Scientist: The target is an IS110 family transposase from Paracoccaceae, possibly just one domain of it: MDKLSHGRVIGIDVSRDWLDVHCLPDGHRCKVPNTPTGHAAVADLARERDAVVCFESTGGQEWQLWALLETEGVAARQVPPAQVKAFAQSRGTRAKTDRIDAELIARFFAFRPEAGRSLPAEKLRLLRALTTKRAQLVEMRKRLLAQIRAHQKLGNAVMFEDVDTELKQRIDSLIKEF

The starting minibinder is: HSHHLSPYDQLKVEIFMPEVAIRKLLAGELITEQDVRDALEDLIKLNNGNFTDQEIELMYQMMLRIRREENAQ

A model of the two together, with the target as the first chain:
């Protein structure tokens, strides 16, 4: 309630490689990469401004940003693209483009904050579970490398080489998928 | 004690469960006992069948414990 009553909104236009950022009410703009570094920058910006972050559904490109914001306790809302487009048309906007940008997303959310939805608990649990799995795989890899070094010190490297190689390939492949 | 897997064999069991766990998690499904048996068979193949019956039983019980922990999340 308090964050929405302050009218401080950050609209994000999410693409595969980039996040275009527009802050209300002051109009600050920036562009950051759609990577963990850029996600952290958005979280920092939102905390600095005590703002709610909003963005459209993009077929999954928004999920990593959304999960970080939820983990960091930053309020985040997804808005429906069709309503954002209708909002632009109802205002008789100056630009005659089909493209929805970060400013339009921010202004729509400021106008109709009830249209935004929170990250479903099911998806948040999934994202947290995957993060936990990645941490576990990294630790397993560390333990496997220690065993491989021990095999070499004992002069048993040839005996274990095939199994060690298969195990390392399996772990590396799983970590790569994250 | 002779009733314990070596740290290396324990690590093998732990390495063979995450792929199943991730696949089931993404599908919104629980890990079944058949999933565990399939993973155990793959692990035995990787090790060229060089496990005793006792070791296989210990690995199976460890995999069932991991299944219960994963399904409880």

Colleague: Every structure and outcome here is computed, and none is a laboratory measurement.

Scientist: What happens with the binder substitutions Y8S and L46S?

Colleague: Computed binding goes down sharply. In the starting design, our baseline, Y8 on the first helix lies against the target's Q147, H151, F160, V163 and L167 and hydrogen-bonds to D164. L46, on the second helix, covers the target's V163, E166 and L167. The variant has no reliable pose, but small, polar serines probably leave this largely greasy patch uncovered.

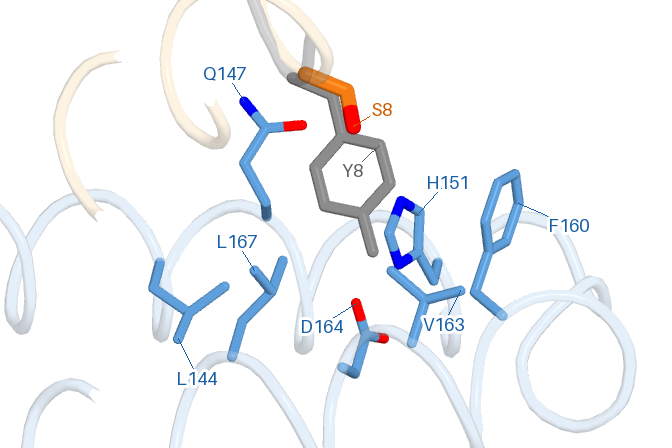
Y8S overlaid on the baseline pose near target Q147, H151, F160 and D164, with the old side chain gray, the new one orange and target residues blue. The close-ups each come from a single predicted structure, whose polar contacts are dashed; the text goes by what most predictions agree on, which may be fewer bonds.

Scientist: And P7L with L46I?

Colleague: That is a poorer predicted binder. P7 only grazes the target's Q147. Isoleucine keeps the greasiness of L46 but branches nearer the backbone, which may fit less well. Without a dependable pose, I can't separate the substitutions.

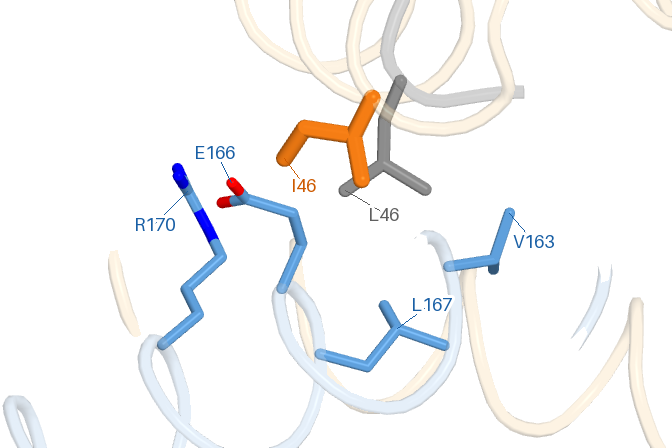
L46I beside target V163, E166, L167 and R170.

Scientist: How about K12Y and E70L?

Colleague: They are expected to reduce affinity greatly, and the model settles on no pose. K12 rests against the target's L167, while E70, on the third helix, forms a salt bridge with the target's K133. Leucine cannot pair with that charge, and a rigid ring may not substitute for lysine's flexible chain.

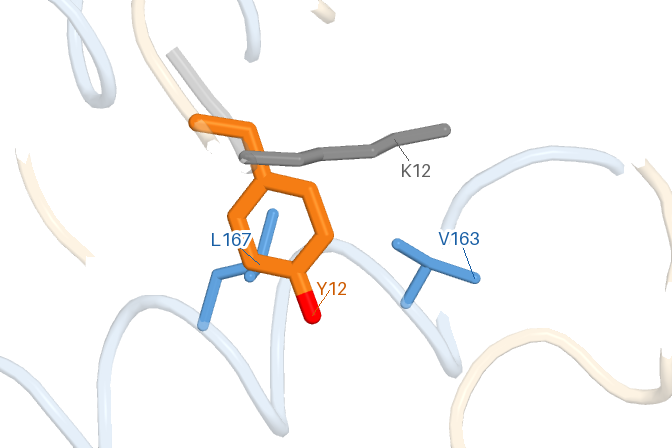
K12Y overlaid on the baseline pose near target V163 and L167.

Scientist: What do the phenylalanines in L11F and N47F do?

Colleague: The design is far less likely to bind, by the model. L11 nestles among the target's M140, R143 and L144, whereas N47 just brushes V163. A ring could crowd the spot leucine fills, though there is no trustworthy pose to show it.

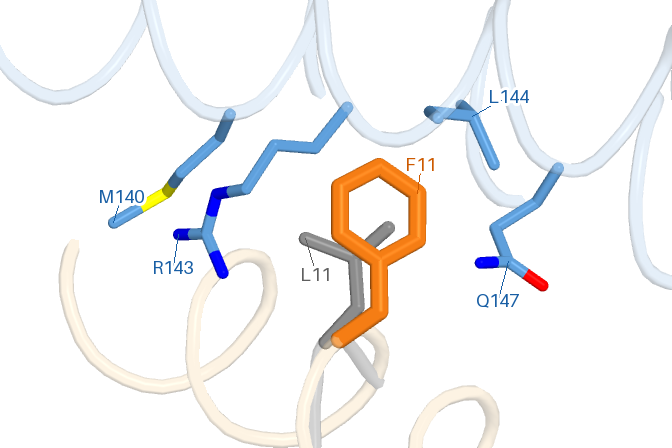
L11F overlaid on the baseline pose near target M140, R143, L144 and Q147.

Scientist: What about E14L with L46A?

Colleague: The modelled interaction gets much weaker, with no convincing pose. E14 lies against the target's M140 and pairs with R143. Leucine removes that charge, and alanine removes most of the side chain facing the target's V163 and L167. Either loss could matter.

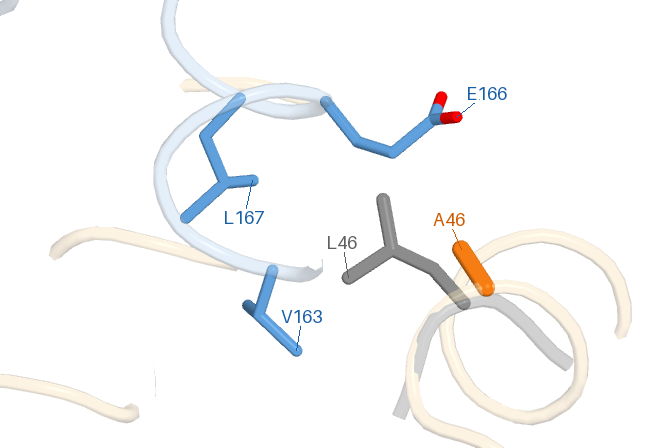
L46A overlaid on the baseline pose near target V163, E166 and L167.

Scientist: How do F16I and L26R fare?

Colleague: Computed binding goes up substantially, and this becomes the baseline. F16 touched the target's L167 and R170, while I16 keeps only R170. R26 keeps leucine's contact with the target's L130 but gives up L126. Elsewhere, the binder's D42 gains a salt bridge to R170, which L46 now touches in place of I15. A better arrangement around that arginine may help, but neither substitution can claim the credit alone.

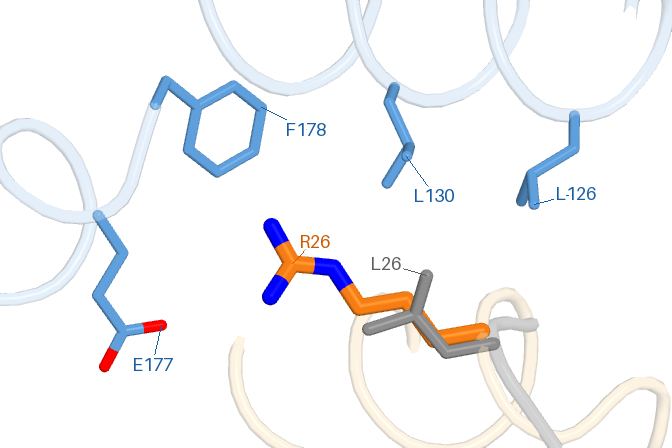
L26R among target L126, L130, E177 and F178.

Scientist: And adding P18Y and L25F?

Colleague: That is a better predicted binder, so both carry forward. P18 touched the target's L137 and M140. Y18 meets Q136 and M140, while the binder's I22 picks up L137. F25 extends its contacts from the target's A129 and K133 to L126 and L130, and the binder's Q73 hydrogen-bonds to K133. Wider coverage may explain the gain, as might removing proline from a helix.

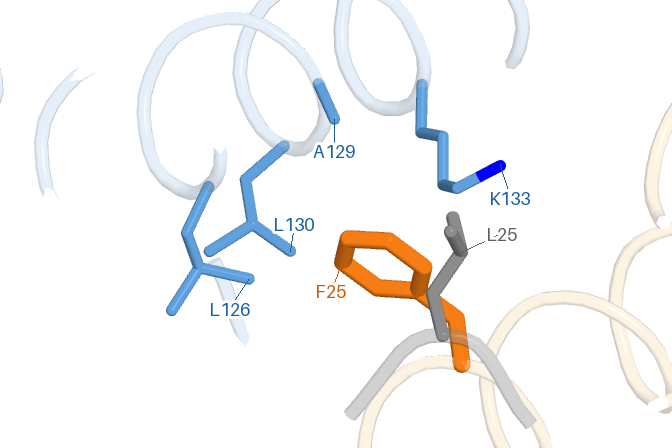
L25F against target L126, A129, L130 and K133.

Scientist: What comes of Y18R with R26K?

Colleague: The modelled interaction gets weaker. R18 hydrogen-bonds to the target's Q136 and touches L137 and M140, but puts positive charge near the target's K133, whose bond to the binder's Q73 disappears. In this baseline, R26 has both a salt bridge and a backbone hydrogen bond to the target's E177, and lysine keeps only the bridge. Repulsion and lost bonds are both plausible causes.

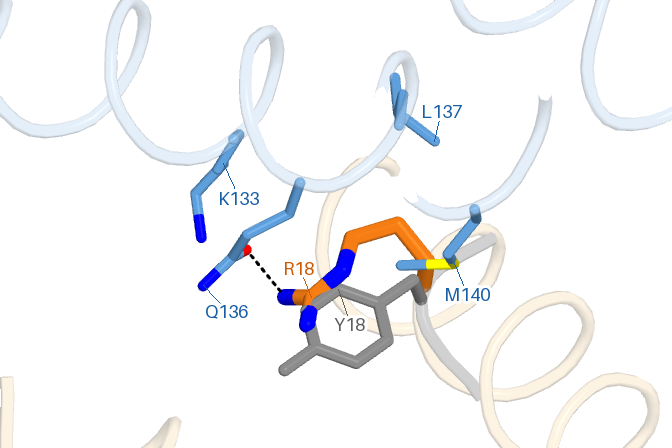
Y18R near target K133, Q136, L137 and M140.

Scientist: And Y8I with D42G?

Colleague: Predicted binding drops steeply, and no pose is reliable. Isoleucine has neither tyrosine's broad ring for the target's H151 and F160 nor its hydroxyl for D164. Glycine removes the salt bridge to the target's R170 and may also loosen the binder's second helix.

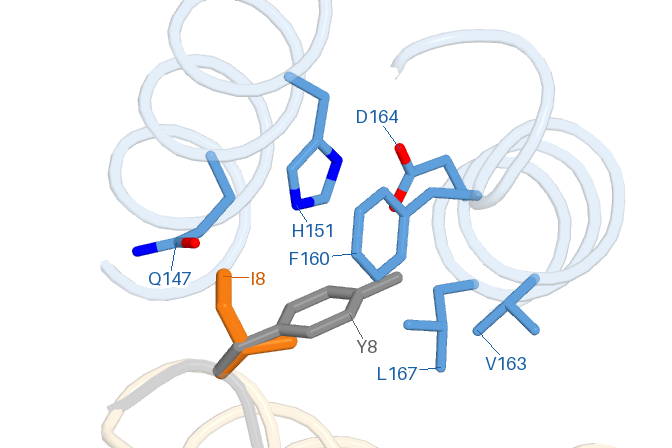
Y8I overlaid on the baseline pose near target Q147, H151, F160 and D164.

Scientist: What about I15V and L46K?

Colleague: This is a much poorer predicted binder. V15 retains isoleucine's contacts with the target's L167 and I171 and adds M140 and R170. K46, however, abandons the target's E166 and L167 and places positive charge near R170, which loses its salt bridge with the binder's D42. I suspect that repulsion, although valine is not tested alone.

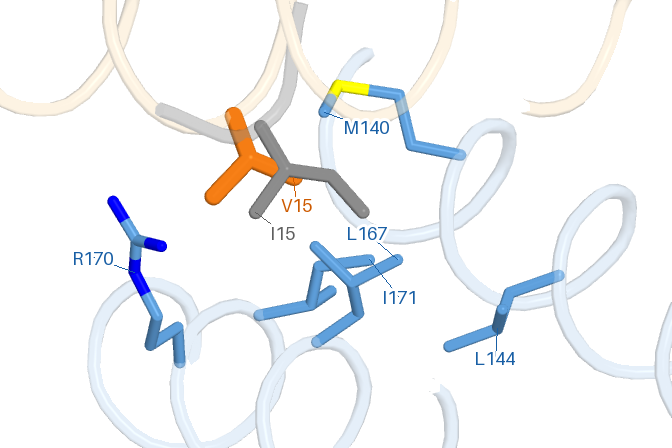
I15V near target M140, L167, R170 and I171.

Scientist: How does the model treat Y8H with E14N?

Colleague: It finds binding far less likely. H8 still touches the target's Q147 and hydrogen-bonds to D164, but the smaller ring loses H151 and F160. Neutral N14 touches the target's M140 without the salt bridge to R143. Being polar is apparently not enough for this pair of positions.

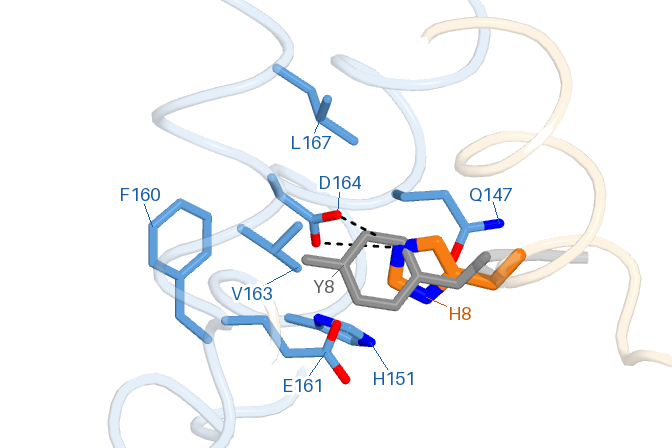
Y8H near target Q147, H151, F160 and D164.

Scientist: What happens with F25L and M59A?

Colleague: They are expected to enhance affinity, and both enter the baseline. The restored leucine covers the target's L126, A129 and L130, giving up only K133. Position 59, on the third helix, has no consistent target contact either way. Y8 gains the target's V163, L167 and the D164 backbone, while I16 and L46 lose contacts with R170 and L167, respectively. The binder may sit better, but local contacts don't explain why.

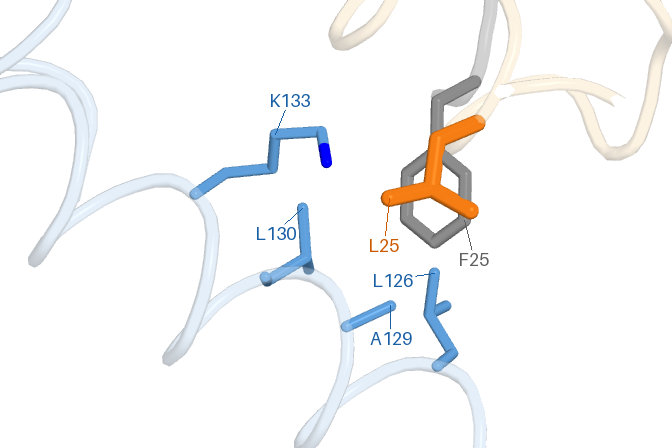
F25L against target L126, A129, L130 and K133.

Scientist: And R26Q with E70D?

Colleague: Computed binding is about unchanged, so the baseline stays. Q26 only skims the target's L130 and E177, losing arginine's backbone hydrogen bond. D70, though shorter than glutamate, keeps the salt bridge to the target's K133. That suggests the charge matters more than the length there.

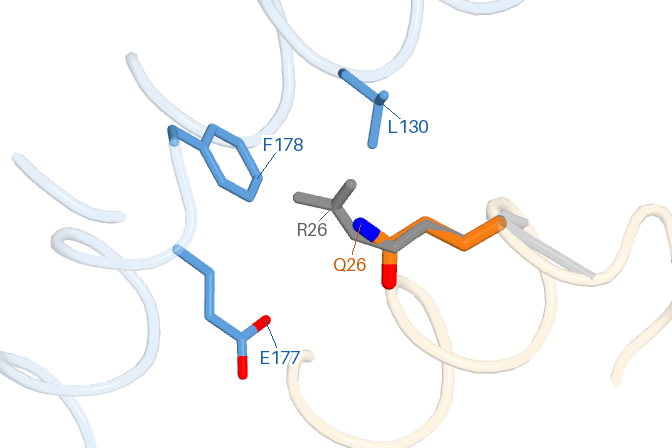
R26Q near target L130, E177 and F178.

Scientist: What do I16F and Y18S do?

Colleague: The modelled interaction holds roughly level, and neither is kept. Y18 here spans the target's K133, Q136, L137 and M140 and hydrogen-bonds to Q136, while serine makes only glancing contacts. F16 leans more fully on the target's R170, as does E19, but D42's salt bridge goes. Gains may offset losses, or the tyrosine may matter less than its contacts suggest.

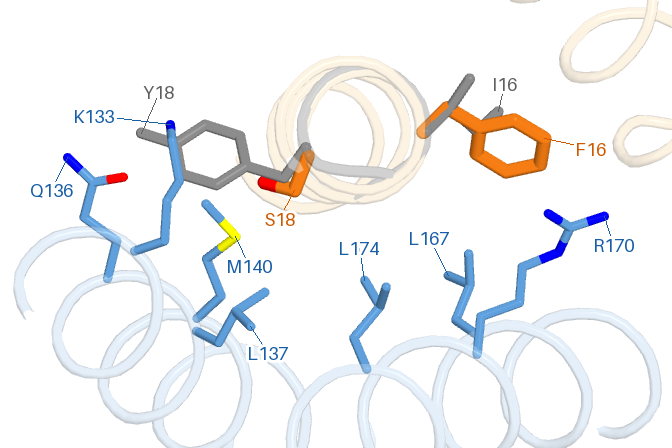
Y18S and I16F near target Q136, L137, M140 and R170.

Scientist: How about Y8R with L46I?

Colleague: Computed binding goes down. R8 keeps the target's Q147, H151 and F160, hydrogen-bonds to H151 and forms a salt bridge with D164, but loses V163, L167 and the backbone bond. I46 trades the target's V163 for R170. The new polar bonds apparently don't repay the lost hydrophobic cover.

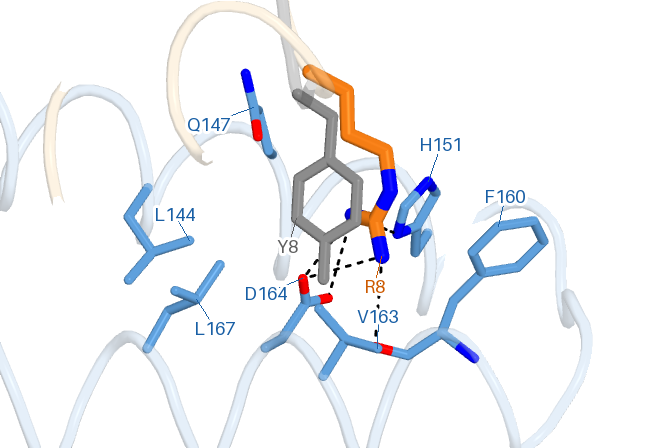
Y8R near target H151, F160, V163, D164 and L167.

Scientist: And E14D with R26Q?

Colleague: They are expected to reduce affinity markedly, and the binder shifts on the target. D14 still touches the target's M140 but no longer pairs with R143, and Q26 just grazes E177. Since R26Q is tolerated alongside E70D, the likelier cause is that aspartate is too short for that salt bridge.

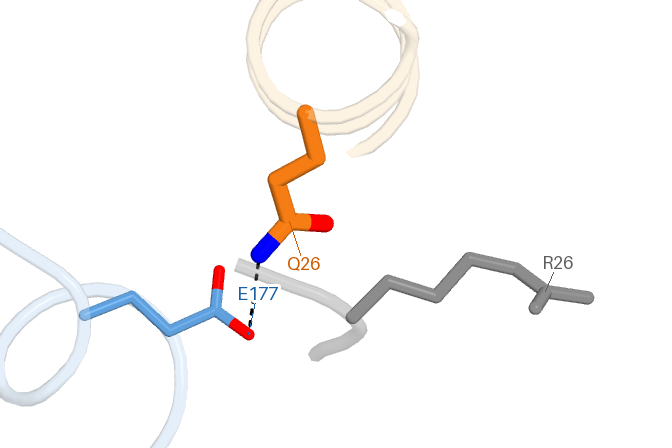
R26Q near target E177, with the old binder overlaid on the new pose.

Scientist: What about L25A and E70M?

Colleague: The design is less likely to bind, by the model. Alanine scarcely reaches the target's L126 and leaves A129 and L130, which leucine covered. Methionine makes no lasting contact where glutamate paired with the target's K133. Both losses probably contribute.

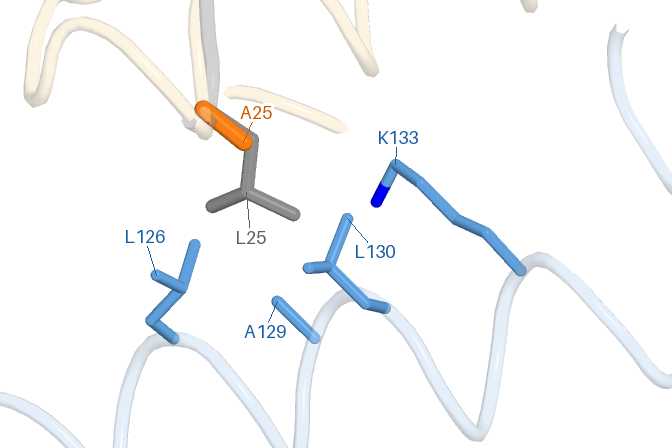
L25A near target L126, A129, L130 and K133.

Scientist: And K12R with E14Y?

Colleague: The modelled interaction gets far weaker. R12 keeps the target's L167 and adds V163 and a salt bridge to D164, but the binder's Y8 loses F160, V163 and its backbone bond to D164. Y14 touches the target's M140 without pairing with R143. Arginine may be competing with Y8, on top of the lost charge at 14.

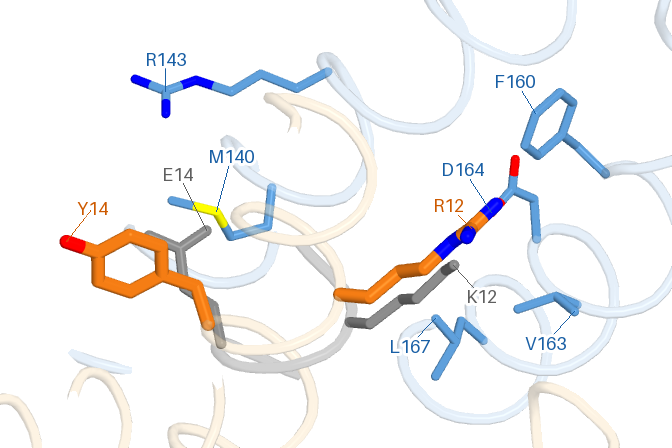
K12R and E14Y near target M140, R143, V163, D164 and L167.

Scientist: Which design comes out best overall?

Colleague: The baseline carrying F16I, P18Y, L26R and M59A, a far better predicted binder than the start, with a confidently modelled interface: HSHHLSPYDQLKVEIIMYEVAIRKLRAGELITEQDVRDALEDLIKLNNGNFTDQEIELAYQMMLRIRREENAQ

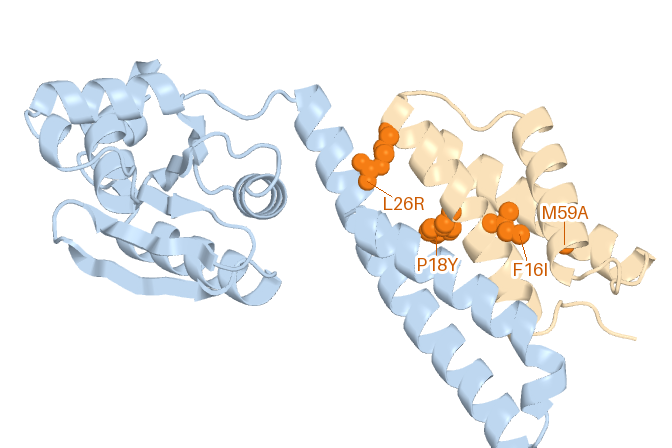
The final complex, with the target pale blue, the binder pale orange and side chains that differ from the start as orange spheres.

Scientist: So what does this target want from a binder?

Colleague: The predictions favor a mostly hydrophobic first helix laid along the target's helices, though paired substitutions make each position's role an inference. Tyrosine at 8 covers the target's F160 patch while bonding to D164. L11, I15, I22 and L25 supply aliphatic contacts running from the target's L144 and L167 to L126 and L130, and the second helix adds L46 beside V163.

They also favor acidic partners for the target's positive charges: E14 for R143, E19 and D42 for R170, and glutamate or aspartate at 70 for K133. Every design replacing E14 is a much poorer predicted binder, and every one replacing Y8 or L46 also falls behind. Positions 16, 18 and 26 look more forgiving.

The predictions argue against shrinking the hydrophobic anchors, adding bulk at 11 or 12, removing those acids, and placing positive charge near the target's K133 or R170.